Side-chain substitutions in a nanobody directed at a YdhG-like protein

The target is a YdhG-like domain-containing protein from an Actinomycetes bacterium, and the sequence used may represent one domain of it. The site combines two helical segments with a loop and a short stretch of strand, offering acidic, basic and hydrophobic side chains as well as exposed backbone.

Target sequence: MARQPLEDFLATKDQSIHALIVTLDKAILKGAPDVDTAIKWKQYMYSFDSKWMSPICCIDTTKKGIALRFMSADLMADPLEVFRFGASGMGTWDIPFDSKIKAADITRYVKDAVAVHKTKS

Starting nanobody (VHH) sequence: EVQLVESGGGLVQAGGSLGLSCSASGLTFSISTMGWYRQAPGKQREFVARISSKGKTNYADTVKGRFTISRDNAKNTVYLQMNSLKPEDTAVYYCSSAELGRPVYWGQGTLVTVSS

Structure prediction before any mutation:
Amino acid sequence: MARQPLEDFLATKDQSIHALIVTLDKAILKGAPDVDTAIKWKQYMYSFDSKWMSPICCIDTTKKGIALRFMSADLMADPLEVFRFGASGMGTWDIPFDSKIKAADITRYVKDAVAVHKTKS
Amino acid sequence: EVQLVESGGGLVQAGGSLGLSCSASGLTFSISTMGWYRQAPGKQREFVARISSKGKTNYADTVKGRFTISRDNAKNTVYLQMNSLKPEDTAVYYCSSAELGRPVYWGQGTLVTVSS
């Protein structure tokens, strides 16, 4: 596994949001323990086999919060109805900086993203 | 076992309307998220619309305001109403289903041709 440390990403972000990003990283890796990680296009990417153009998900930051992006969201069930969709089926889970998130929900979504990703090959 | 069967495709003039249906069997429709995709010749399959089990809808920007997805859980059917059709909407339209913990299922597709 090729892992760029989360600390490299955190160094580019205000310290006030580090705890939220660390919580998200832990929940994502719990749902996808075998992924590679890297910073690409200013986002912290989670992907199999270093395929950075087709990640499972990525952490992006915006003025309002974290944008947790899922490349195959259009194929995911989204039982919590959290996705905002863009072109090409990418879905964004917007997480305001002051949010209290449930790590288990993040992990559940990442597990679904992994399952959907495996059906694409 | 799971079957998704699209119908309603055909030839229509630009500016016209067409309604598509997708009948589902072999799945638990009431907890499934249903979707429509399309593939034009020589292009990748693209997202068109989806509707969650609770009724939340999402649309591709290229169809927003012209297309409406709906579902009838009693009939296990999802619909796509397409208005103000353009030649760029010409494609094979595919129905899809997603349920947490299950594979995504696809229909065989229905051809929509929009002539100028």

Residues are numbered sequentially along each chain, not by an antibody scheme. All structures and changes in binding described here come from computational assessment of predicted interfaces, not from measurement. Every substitution is made in the nanobody, and each candidate is compared with the parent sequence, the best design up to that point.

1. S52T alters a CDR2 serine that hydrogen-bonds to and packs against target E81. The modelled interaction gets stronger, and this candidate becomes the parent sequence. Threonine keeps both contacts, while binder R50 gains a salt bridge to target D78 and loses a hydrogen bond to the backbone of target D74. The added methyl group may steady the hydroxyl beside the carboxylate.

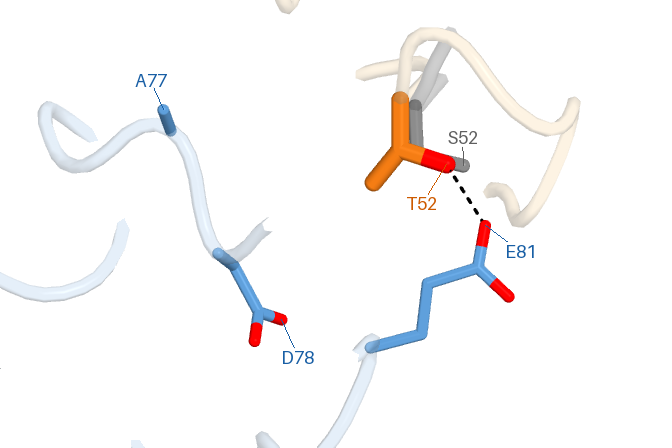
S52T beside target A77, D78 and E81, with the old side chain in gray, the new one in orange and target residues in blue. Each close-up shows one of several predicted models, with close polar atoms joined by dashes; a bond that most other predictions lack is treated as absent in the text.

2. R50V replaces the CDR2 arginine that hydrogen-bonds to the backbone of target M76, pairs with D78 and packs on F85. The candidate ranks worse and is set aside. Of these contacts, valine keeps only F85. New contacts elsewhere, including binder F47 against target G89, apparently cannot make up for the arginine's polar interactions.

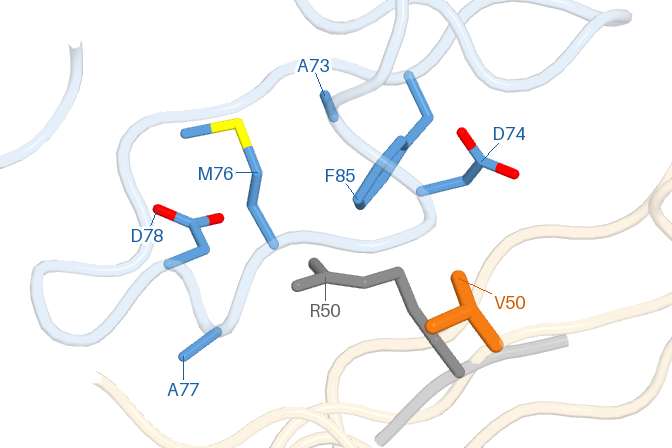
R50V with target A73, D74, M76, A77, D78 and F85.

3. T52V and G55N are made together in CDR2, where T52 hydrogen-bonds to target E81 and G55 only grazes it. The pair ranks far worse, and no reliable complex is predicted. Valine resembles threonine in shape but lacks its hydroxyl, and asparagine may restrict a turn that glycine accommodates. Either could be responsible.

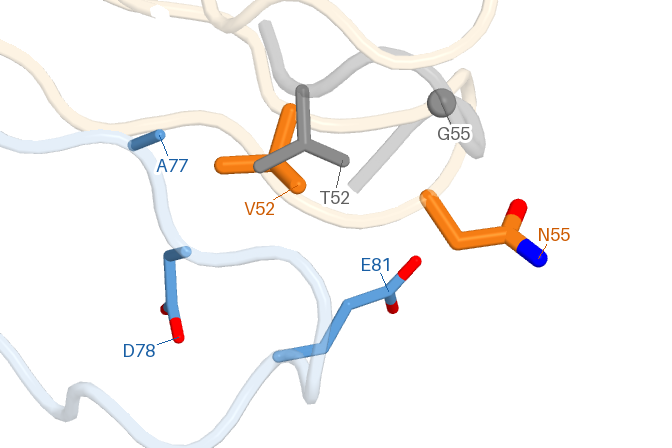
T52V and G55N near target A77, D78 and E81.

4. R50F puts an aromatic ring in place of the arginine that contacts target M76, D78 and F85. The modelled interaction gets much weaker, with no dependable binding position. Phenylalanine could in principle pack against F85, but it supplies neither charge nor a side-chain hydrogen bond, and its rigid ring may fit poorly.

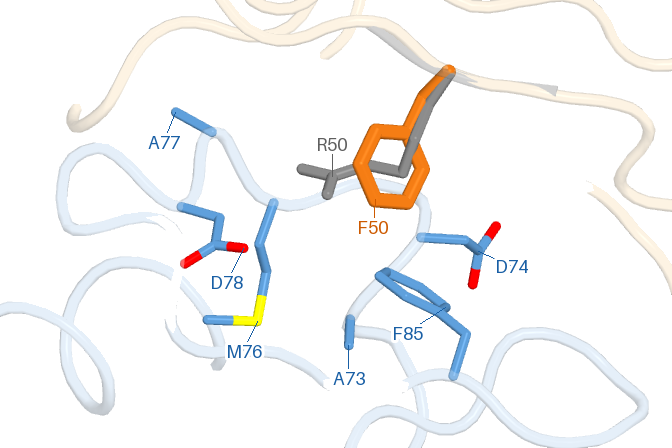
R50F laid onto the earlier design's pose, with target A73, D74, M76, A77, D78 and F85.

5. T52E exchanges the threonine bonded to target E81 for an acid. This candidate falls far below the parent sequence and cannot be placed with confidence. A longer, negatively charged side chain probably crowds and repels the carboxylate that the hydroxyl suits.

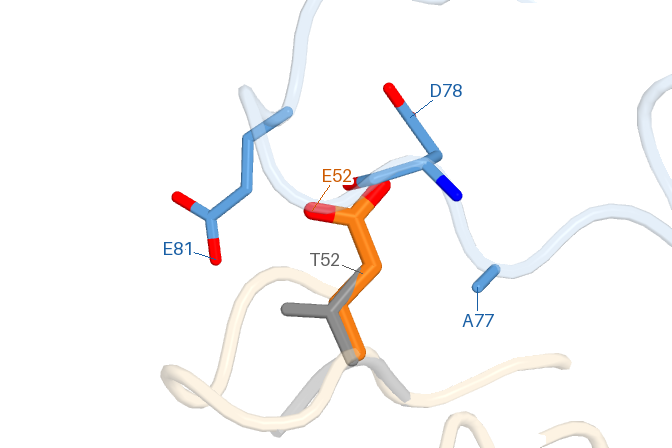
T52E laid onto the earlier design's pose, with target A77, D78 and E81.

6. T33R changes a CDR1 threonine that packs against target A77 and hydrogen-bonds to its backbone. The ranking is far worse, and the predicted arrangement is uncertain. Although the surrounding target surface is acidic, so close an approach to the backbone probably leaves no room for arginine.

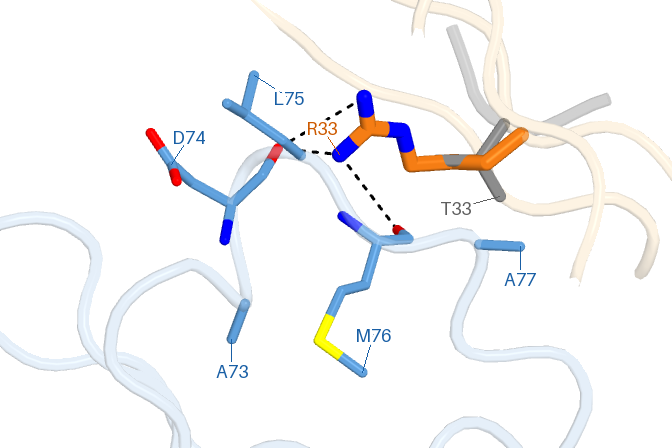
T33R with target A73, D74, L75, M76 and A77.

7. A98V enlarges a CDR3 alanine that rests against target A77. The modelled interaction gets weaker, so alanine stays. Valine reaches target L75 and M76 as well as A77, but binder L100 loses its packing on target P79. The branched side chain may displace CDR3 enough to outweigh its additional contacts.

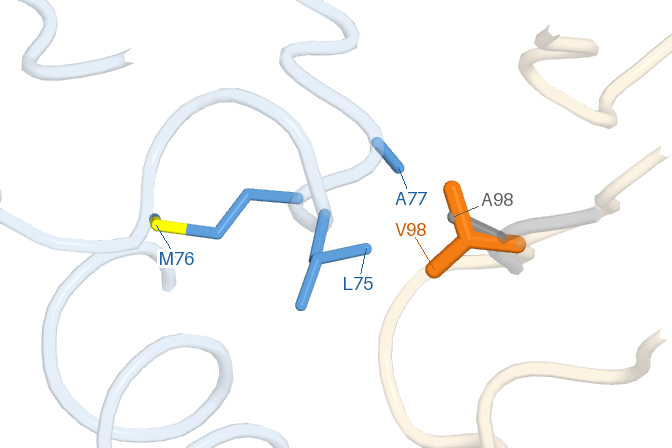
A98V against target L75, M76 and A77.

8. With T52P, proline takes the place of the threonine that engages target E81. The result ranks far worse and yields no trustworthy complex. Proline has no hydroxyl to offer E81, and its ring may also distort CDR2.

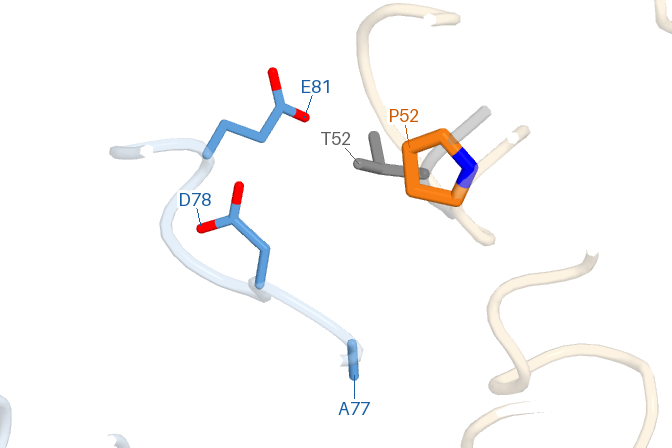
T52P near target A77, D78 and E81.

9. L100M concerns a CDR3 leucine lying against target A77, P79, R108 and D112. The candidate ranks better, and M100 joins T52 in the parent sequence. Methionine keeps the last three contacts and trades A77 for target Y109. Its flexible, unbranched chain plausibly reaches further between the target's loop and helix.

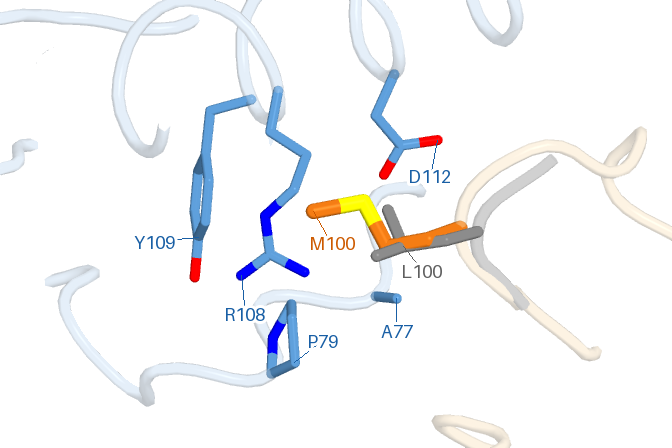
L100M among target A77, P79, R108, Y109 and D112.

10. T52K introduces a positive charge where threonine hydrogen-bonds to target E81. The modelled interaction becomes much weaker, and no convincing pose emerges. Since lysine fares as poorly as glutamate, the position seems to depend on a short hydrogen-bond donor more than on complementary charge.

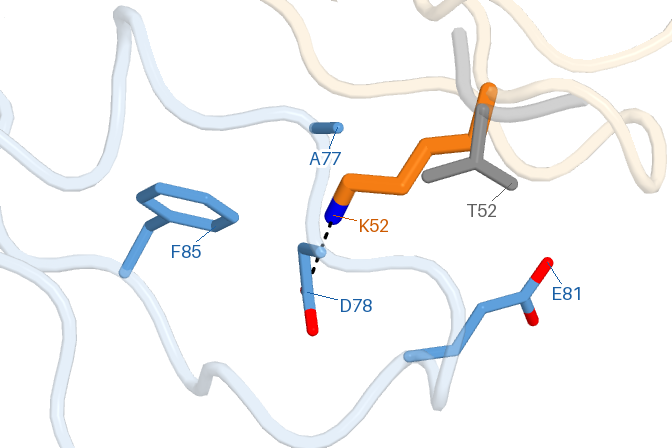
T52K with target A77, D78, E81 and F85.

11. A98P replaces the alanine packed against target A77. It ranks far worse than the parent sequence, without a reliable placement. Proline removes a backbone NH and constrains the base of CDR3. Taken with the valine result, this suggests that the position needs a small residue that leaves the loop undisturbed.

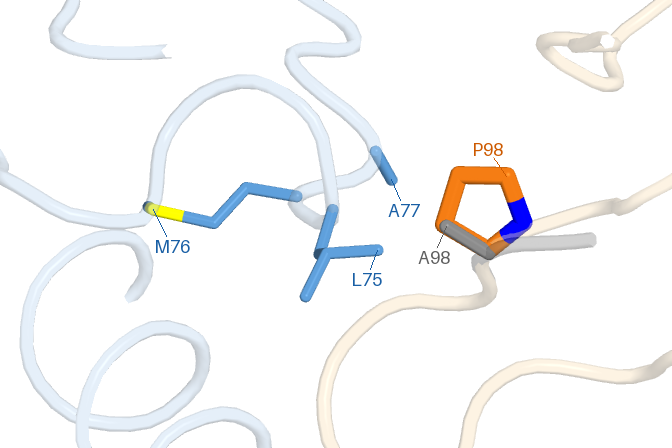
A98P near target L75, M76 and A77.

12. T33W places tryptophan where threonine meets the side chain and backbone of target A77. Here the modelled interaction is much weaker, and the binding position is left unresolved. As with arginine, bulk is the likely difficulty.

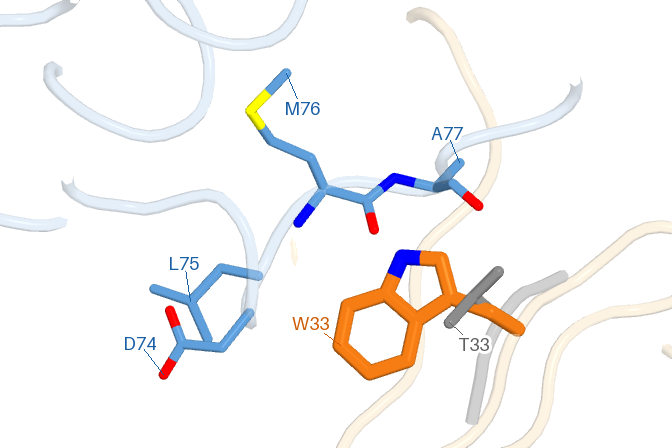
T33W with target D74, L75, M76 and A77.

13. V104A trims a CDR3 valine that packs on target L75. The candidate ranks worse, and valine is retained. Alanine makes only glancing contact with target L75, V116 and T119, so it probably leaves this largely hydrophobic patch underfilled.

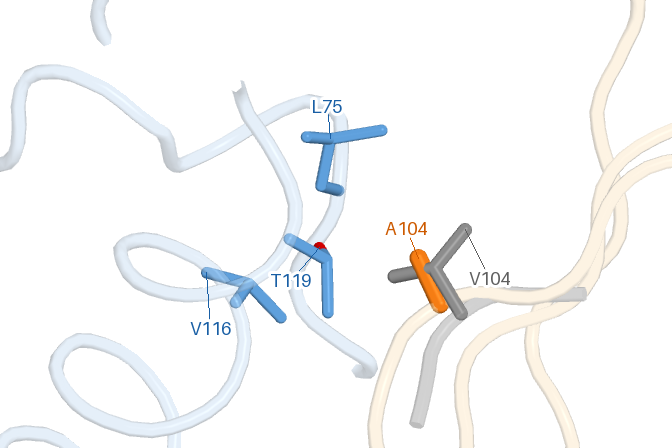
V104A facing target L75, V116 and T119.

14. N58H and V104I combine a change in CDR2, where asparagine packs on target F85, with one at the valine touching target L75. The modelled interaction is about the same, and neither is carried forward. Histidine keeps the F85 contact and isoleucine adds target V116, while binder Y37 loses its packing on target D74 and binder R50 its salt bridge to target D78. Gains and losses may cancel, but the two effects cannot be separated.

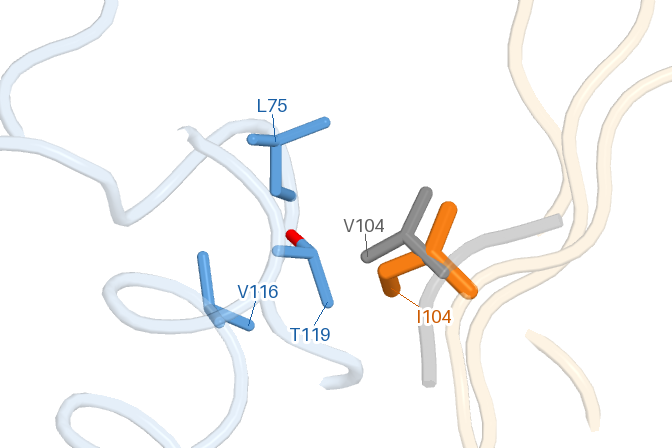
V104I with target L75, V116 and T119.

15. T33S removes a methyl group from the threonine that contacts target A77. The ranking is essentially unchanged, so the parent sequence keeps threonine. Serine preserves both the packing and the hydrogen bond to the target backbone, and binder V104 picks up target V116. A small hydroxyl-bearing side chain appears sufficient here.

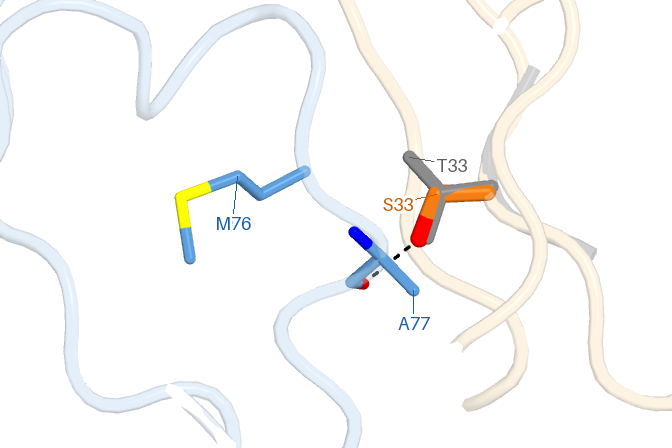
T33S beside target M76 and A77.

16. R50Y replaces the arginine that, in the current parent sequence, bonds to the backbone of target D74 and M76, pairs with D78 and packs on F85. The candidate ranks far worse. Tyrosine packs on D74 and F85 and hydrogen-bonds to D78, but the charge and the bonds to the target backbone are gone. Valine and phenylalanine also lack these features, which suggests that packing cannot replace them.

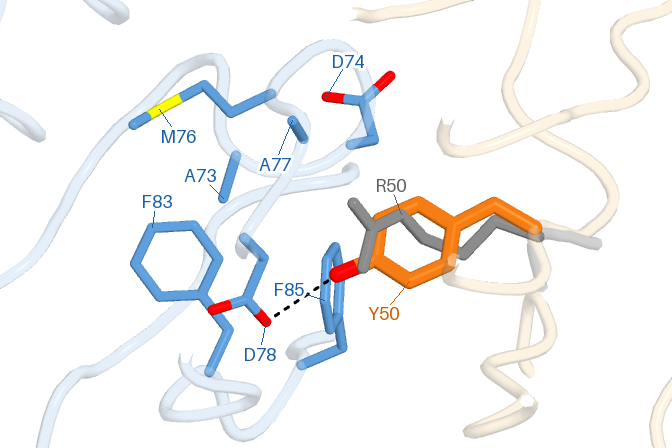
R50Y with target A73, D74, M76, A77, D78, F83 and F85.

17. I31D and G101I pair a CDR1 position that has no consistent target contact with a CDR3 glycine that just brushes target D112. The modelled interaction gets stronger, and both enter the parent sequence. D31 likewise makes no lasting contact, whereas I101 packs on target K111 and D112 and hydrogen-bonds to D112 through its own backbone. Binder M100, P103 and V104 gain contacts with target A77, T119 and V116, respectively, while binder R50 loses the D78 salt bridge and binder A98 its packing on A77. Closer seating of CDR3 on the helix is a plausible explanation, although neither substitution is tested alone.

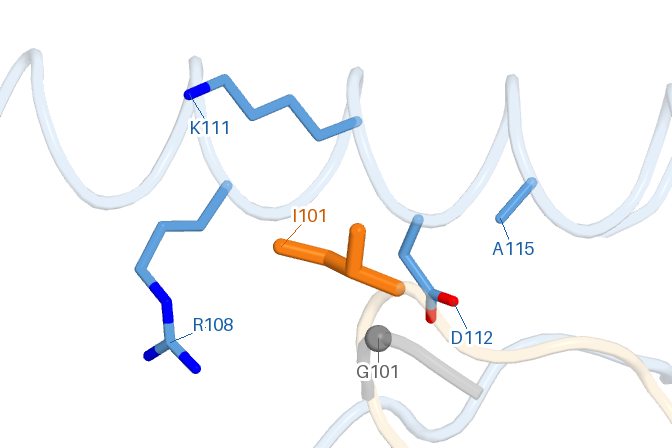
G101I with target R108, K111, D112 and A115.

The best design overall is candidate 17, carrying I31D, S52T, L100M and G101I. It ranks far better than the starting nanobody, and its interface is predicted with confidence.

Final sequence: EVQLVESGGGLVQAGGSLGLSCSASGLTFSDSTMGWYRQAPGKQREFVARITSKGKTNYADTVKGRFTISRDNAKNTVYLQMNSLKPEDTAVYYCSSAEMIRPVYWGQGTLVTVSS

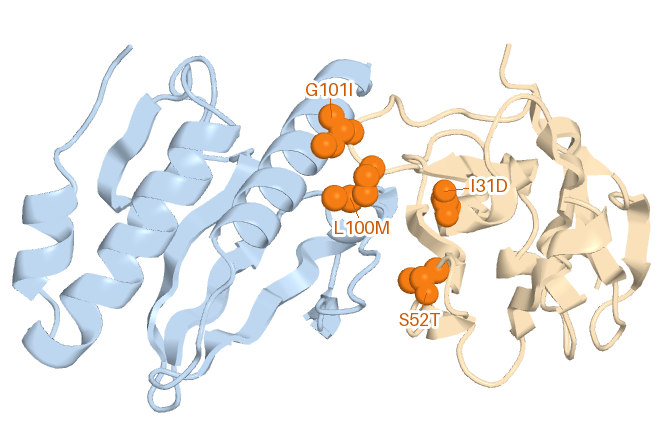
The whole final complex, with the target in pale blue, the binder in pale orange and side chains that differ from the start as orange spheres.

Along the target stretch from D74 to F85, the predictions favor precisely sized hydrogen-bond donors. Binder position 33 suits threonine or serine against the backbone of target A77, and position 52 suits a small hydroxyl against target E81, preferably threonine. Position 50 favors arginine, which bonds to the backbone of target D74 and M76 and packs on F85; its salt bridge to D78 appears dispensable. Binder Y37 and F47 also engage target D74, and binder K54 and K56 flank target E81, although these four are not varied.

Toward the target's helix from R108 to T119, the predictions favor hydrophobic packing by CDR3: methionine at 100 reaching target Y109, a valine-sized or perhaps slightly larger group at 104 covering target L75 and V116, and probably isoleucine at 101 against target K111 and D112. They disfavor bulk at 33, valine or aromatic rings at 50, long charged side chains or proline at 52, valine or proline in place of alanine at 98, and shortening the side chain at 104.